Side-chain replacements in a nanobody against a DUF5666 domain-containing protein

The target is a DUF5666 domain-containing protein from unclassified Acidobacteriota.

Target sequence: MKSTISLTITTLFFGMTLFAHHSIVGTYDYNKHVTLDGKIVQVSLRNPHSFVQVEVADANGVVQRWSMEWGSAAVLVNQGVDRNSFKIGDQVQVTGNPARSGDTRARLETIRRPSDGLSWGGKPGQTVD

Starting nanobody, numbered sequentially: QVQLVESGGGSVQPGGSLRLSCVVSGYTSNNYYVGWFRQVPGKGLEWVSGIFPLEGKTYYADSVKGRFTISQDNAKNTVYLQMNSLKPEDTAMYYCAARQLEPYMLGGLQYWGKGTQVTVSS

This is the structural model for those sequences.
Amino acid sequence: MKSTISLTITTLFFGMTLFAHHSIVGTYDYNKHVTLDGKIVQVSLRNPHSFVQVEVADANGVVQRWSMEWGSAAVLVNQGVDRNSFKIGDQVQVTGNPARSGDTRARLETIRRPSDGLSWGGKPGQTVD
Amino acid sequence: QVQLVESGGGSVQPGGSLRLSCVVSGYTSNNYYVGWFRQVPGKGLEWVSGIFPLEGKTYYADSVKGRFTISQDNAKNTVYLQMNSLKPEDTAMYYCAARQLEPYMLGGLQYWGKGTQVTVSS
Repeated sequence: MKSTISLTITTLFFGMTLFAHHSIVGTYDYNKHVTLDGKIVQVSLRNPHSFVQVEVADANGVVQRWSMEWGSAAVLVNQGVDRNSFKIGDQVQVTGNPARSGDTRARLETIRRPSDGLSWGGKPGQTVD
Repeated sequence: QVQLVESGGGSVQPGGSLRLSCVVSGYTSNNYYVGWFRQVPGKGLEWVSGIFPLEGKTYYADSVKGRFTISQDNAKNTVYLQMNSLKPEDTAMYYCAARQLEPYMLGGLQYWGKGTQVTVSS
């Protein structure tokens, strides 16, 4: 029960602690990176967040669906992304920061289509948005 | 200022091997994409293979998987395409093409080589 007493001591830092806690304990682990090869099965360009769903075969050949969280549609349009950029059926490499939960979700860092070189994103490890 | 120079083309019998080279100059970093493409007269351009030299990740069209291997020598700024078990349908002009991967900019291929001819015939 020492944590309940300590919790009351930290209430004066409530705004900073909660803000920092949300930044640190966010959905995605920004210290980790995954690189996935797969086929696009869904693209959703929306505000405040866009998503790309990619089917990825694991080492046993079992297909898993990864949800790659992208930026807002408004920001992506300014970067040249539209509904015809990456399409369902495209074979792509995606990189991102995986979910802390271990679910097949990641914050998208890069998306690249090798078949024609179409690419979006930053250097590995850079945060987008 | 970016230039791509292919070499290593030639004539070979079916089942033979060739290694193509693509020397990439003018980029200031290795954060770029290099793809091999081929064109048969009277047909469109076909993607063959690609590599991201910084990450070392490689990609192949289904038609060449298991026969072709793309690789790199970053010290020489060179990308190779090892072509084994060549078939008459692999006869084409082979081009390398590249793109610098820039933050938050959507884009495709920026520079192309002049090509090197590969001929597979008995």

All structures and binding outcomes below are computed, not measured.

The first variant, E55D+R99E+Q100R, ranks far worse than the starting nanobody, which remains the reference. Originally, E55 in CDR2 forms a salt bridge with target R112, while in CDR3 R99 grazes target G117 and S119 and Q100 has no steady partner. The variant cannot be placed reliably, so contacts give no explanation, though an acid at 99 might be repelled by nearby target D116.

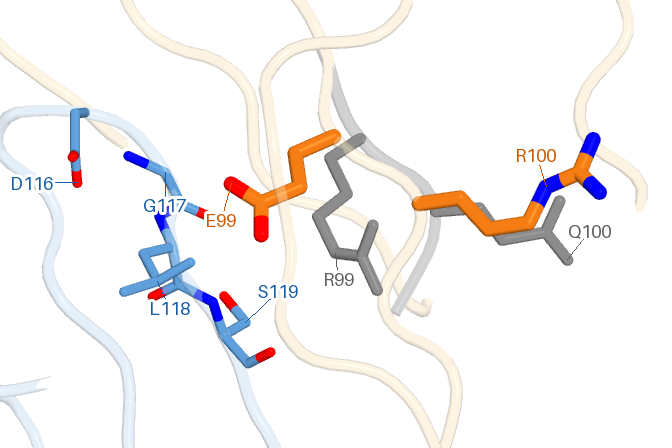
R99E+Q100R overlaid on the reference pose near target D116 to S119, with old side chains gray, new ones orange and target residues blue. Here and below, any dashes link polar atoms that lie close in one sampled model; only those that persist from model to model count as bonds in the text.

E55D+M105R scores above the reference and takes its place. The shorter acid keeps the salt bridge to target R112. In CDR3, M105 brushes target Q79, S119 and W120, whereas R105 brushes only Q79. The benefit may be indirect: binder F52 gains contact with target G117, L106 reaches target W120, and Y104 hydrogen-bonds to the target G122 backbone.

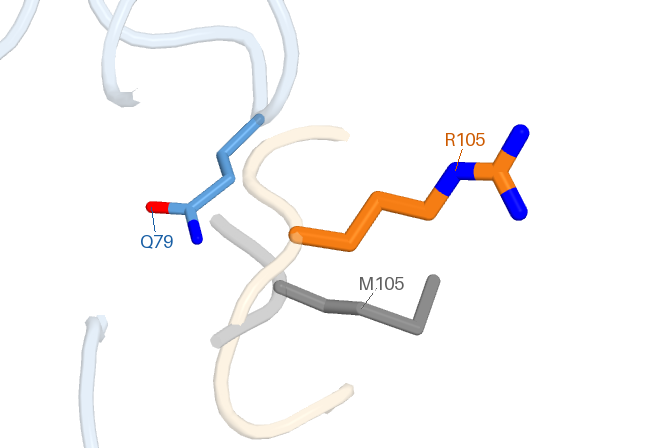
M105R beside target Q79.

F52L+L101V is strongly disfavored by the calculation. Leucine at CDR2 position 52 still lies against target R112 but loses G117, and valine at CDR3 position 101 gives up light contacts with target G117 and S119. The pose shifts, and binder R99 loses its bonds to target D116. The smaller side chains may support the original orientation less well.

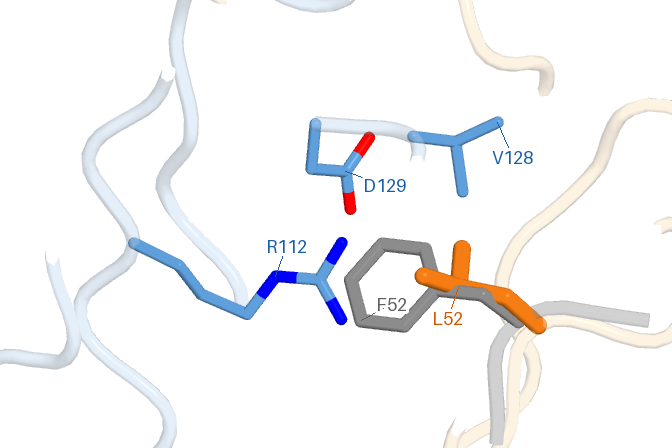
F52L with target R112, V128 and D129, the reference overlaid on the variant's pose.

D55E+P103Y ranks worse. Either acid at 55 pairs with target R112. In CDR3, P103 makes a backbone hydrogen bond with target G121, whereas tyrosine rests against target G122, K123 and P124. That new surface apparently fails to repay the lost bond and the loss of neighboring Y104's links to target W120 and G122.

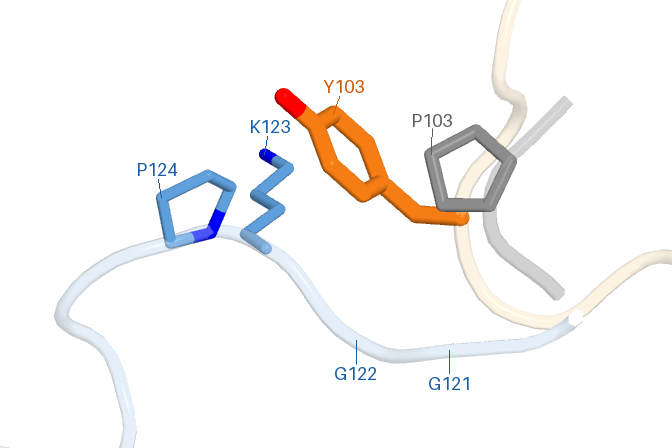
P103Y with target G121 to P124.

K57Y+R99N+L109I is predicted to be helpful and becomes the reference. In CDR2, tyrosine lies against target strand residues T35 and Q93, offering a broad ring where lysine made only glancing contact. N99 trades arginine's salt bridge and hydrogen bond with target D116 for a hydrogen bond to the target G117 backbone. In CDR3, I109 meets target D116 where leucine had no steady contact, and G107 gains a backbone bond with target S119. No single replacement can be credited.

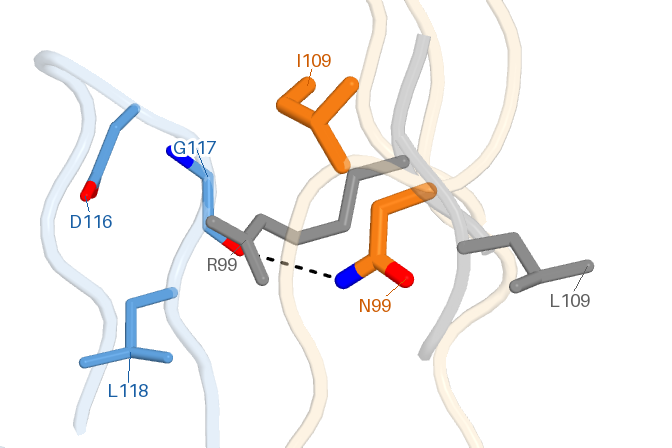
R99N+L109I with target D116, G117 and L118.

F52Y+Y57K+Y104G is computed to be about neutral, so the reference stands. Y52 keeps contact with target R112 but not P114, and K57 only skims target T35 and Q93. Glycine at 104 loses the ring's contacts with target W120, G121 and G122, yet retains the backbone bond to G121. The ring thus seems dispensable, although new contacts, such as binder L101 with target R112, may offset a cost.

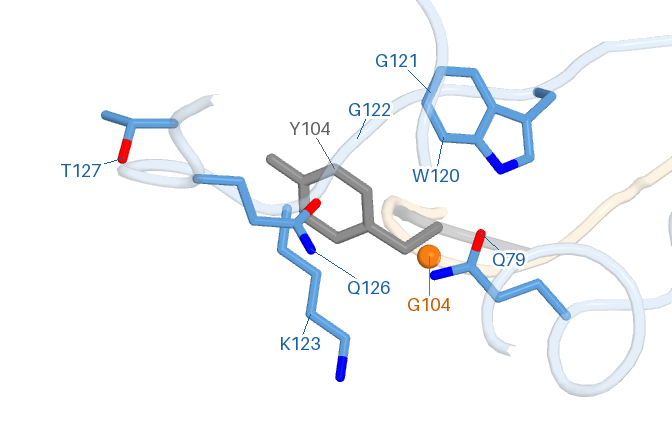
Y104G with target Q79, W120 to K123, Q126 and T127.

Y33W+F52Q+L101N scores far below the reference, and no dependable complex emerges. In the reference, Y33 of CDR1 hydrogen-bonds to the target P114 backbone, F52 covers target R112 and P114, and L101 meets target S119. Tryptophan lacks tyrosine's hydroxyl, and the two amides replace nonpolar surfaces, so any of the three could be responsible.

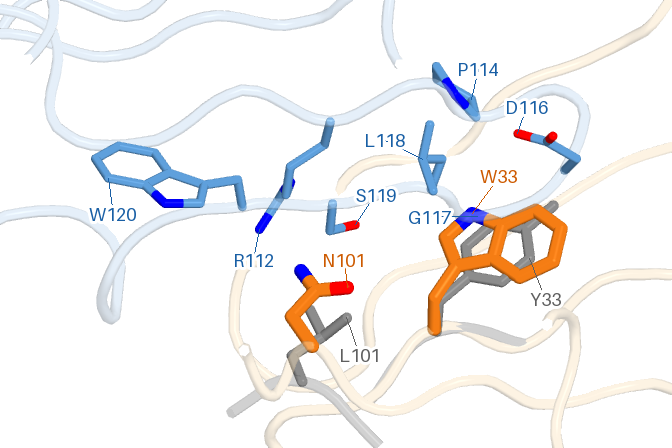
Y33W+L101N overlaid on the reference pose near target R112, P114 and D116 to W120.

The calculation favors F52Y+P53V, which is carried forward as the reference. Tyrosine keeps an aromatic ring against target R112, a common pairing with arginine's flat charged group, while losing contact with target P114. Neither proline nor valine at 53 touches the target steadily. The contacts do not explain the gain; removing proline may let CDR2 settle differently.

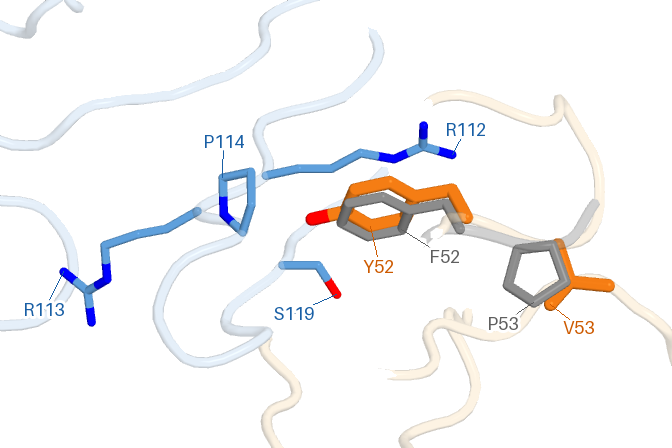
F52Y+P53V with target R112, R113, P114 and S119.

Y104R+G107I is predicted to be harmless but no real improvement, and is not kept. R104 contacts target Q79 in place of tyrosine's contact with target G122 and backbone bond to G121. Binder E102 now bonds to target G121, perhaps compensating. I107 preserves glycine's bond to target S119, which uses only main-chain atoms.

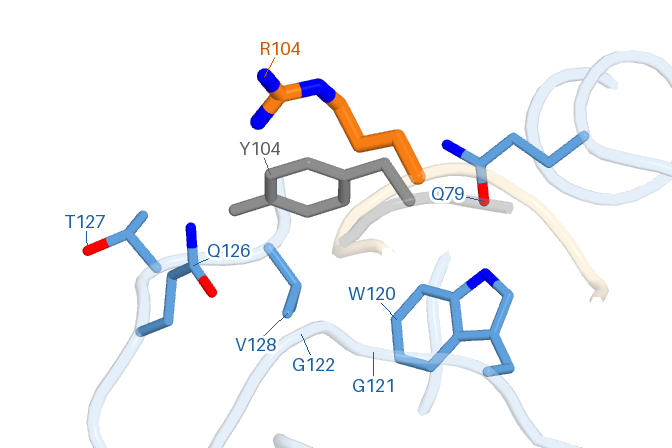
Y104R with target Q79, W120 to G122 and Q126 to V128.

L54G+Y57S+L106V is computed to be unfavorable. Position 54 has no steady contact either way. Serine at 57 hydrogen-bonds to target Q93 but gives up the ring's coverage of target T35 and Q93. In CDR3, L106 nestles among target G80, V81, F86 and L118; valine keeps the backbone bond to target Q79 and gains W120, but misses F86. Reduced nonpolar contact at 57 or 106 is a plausible cause.

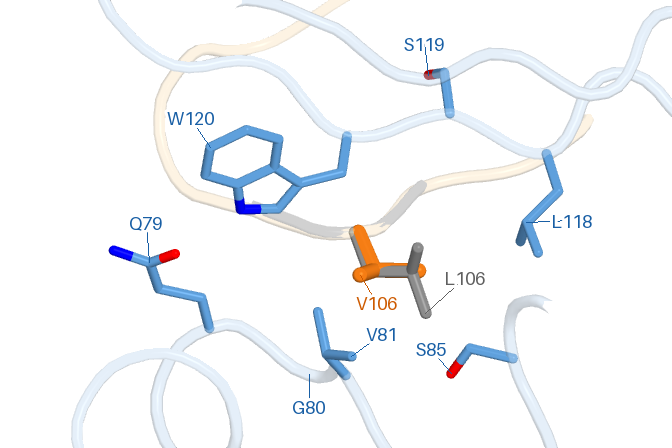
L106V with target Q79 to V81, S85 and L118 to W120.

D55Q+L101R+G107W ranks far worse, with a shifted pose. Neutral Q55 loses the salt bridge to target R112, while R101, like leucine, lies against target S119. W107 loses the backbone bond with target S119 and only grazes L118. The missing charge or the large indole could each unsettle the interface, and a cost from R101 cannot be excluded.

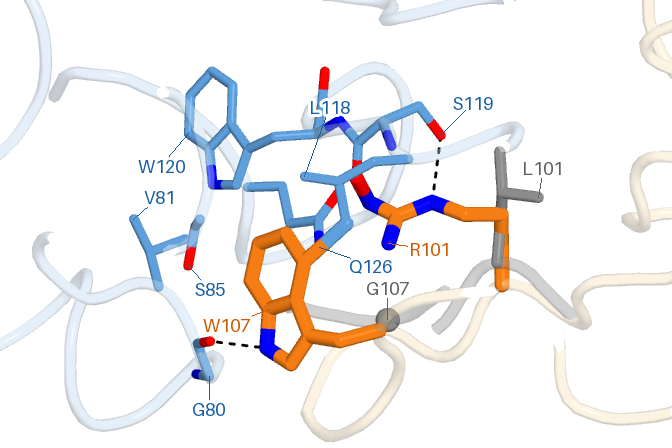
G107W+L101R with target G80, V81, S85, L118 to W120 and Q126, the reference overlaid on the variant's pose.

E102D+L106K is predicted to be very harmful. D102 loses only a faint contact with target G121. K106, however, gives up leucine's nonpolar seat and backbone bond to target Q79, merely skimming target G80, S85 and L118. The pose moves, and binder Y104 loses its bond to target G121. The likeliest reason is the cost of burying a charge in a hydrophobic patch.

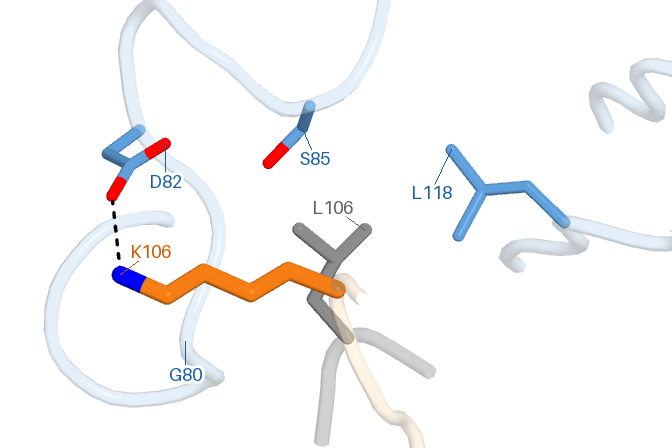
L106K with target G80, D82, S85 and L118, the reference overlaid on the variant's pose.

Y52S+Y104F scores far below the reference and yields no trustworthy placement. Serine removes the ring that lies against target R112, whereas phenylalanine removes just a hydroxyl from the ring beside target G122. Since variants with glycine or arginine at 104 hold their rank, suspicion falls mainly on Y52S.

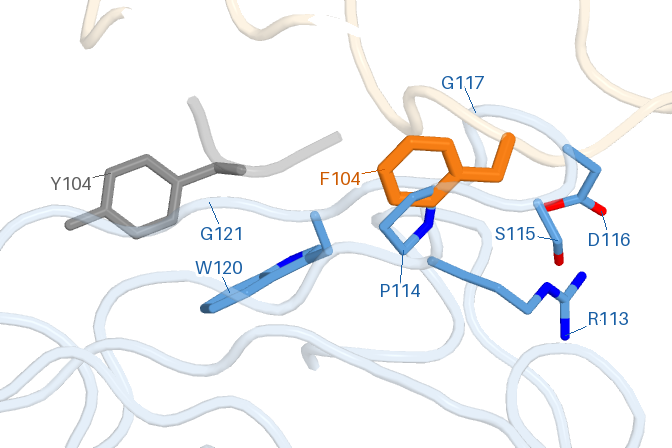
Y104F overlaid on the reference pose, with target R113 to G117, W120 and G121.

The calculation heavily disfavors Y59E+L106K and cannot settle on a binding mode. Y59 in CDR2 hydrogen-bonds to target D37 and Q93 and rests against both and P114. Glutamate would remove that ring and bring a like charge toward target D37. Because L106K is present again, the effect of Y59E alone is unknown.

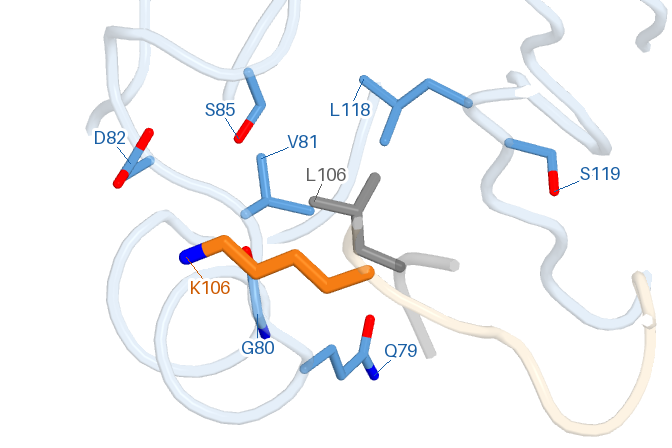
L106K overlaid on the reference pose near target Q79 to D82, S85, L118 and S119.

Y57K+G107L+I109V is computed to be highly unfavorable, with no reliable complex to inspect. In the reference, Y57 covers target T35 and Q93, G107 bonds to the target S119 backbone, and I109 only brushes target D116. Both K57 and a bulky I107 appear in neutral variants, so leucine's particular shape or the combination may matter; the contacts leave this unresolved.

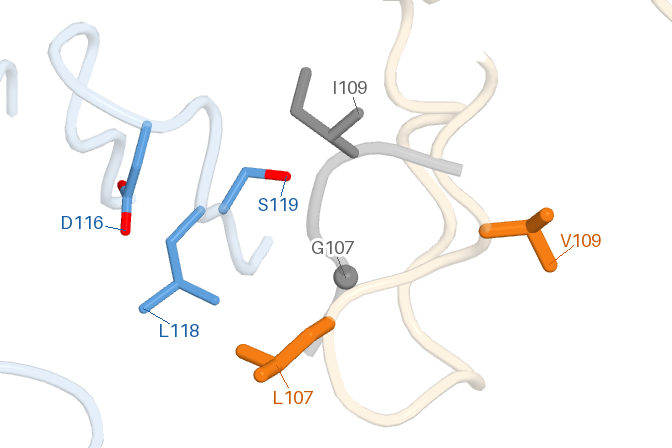
G107L+I109V overlaid on the reference pose near target D116, L118 and S119.

The best design carries F52Y+P53V+E55D+K57Y+R99N+M105R+L109I. It ranks far better than the start, and its interface is predicted with confidence.

Final sequence: QVQLVESGGGSVQPGGSLRLSCVVSGYTSNNYYVGWFRQVPGKGLEWVSGIYVLDGYTYYADSVKGRFTISQDNAKNTVYLQMNSLKPEDTAMYYCAANQLEPYRLGGIQYWGKGTQVTVSS

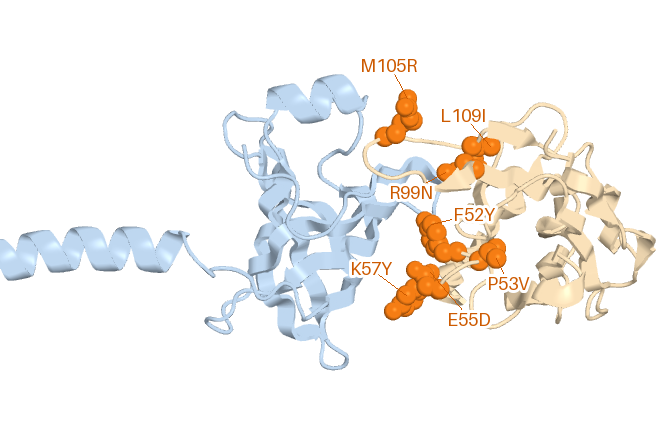
The final complex, with the target pale blue, the binder pale orange and side chains that differ from the start as orange spheres.

Against this target, the predictions favor a binder with an aromatic ring at 52 and an acid at 55, both facing target R112, and tyrosines at 57 and 59 over target T35, D37 and Q93. Binder Y33 and framework W47 hydrogen-bond to the target P114 backbone, although W47 is never varied. In CDR3, leucine at 106 suits the nonpolar patch of target V81, F86 and L118. Binder N99 bonds to the target G117 backbone, and the main chain at 104, 106 and 107 pairs with target G121, Q79 and S119, respectively.

The side chain at binder position 104 appears flexible in identity, and 107 accepts glycine or, in one combination, isoleucine. The calculation disfavors variants that remove the ring at 52, neutralize 55, replace Y33 or Y59, shorten or charge 106, or put leucine or tryptophan at 107. Every variant that replaces L101 also ranks far worse. Since all these replacements come in combinations, each preference remains an inference.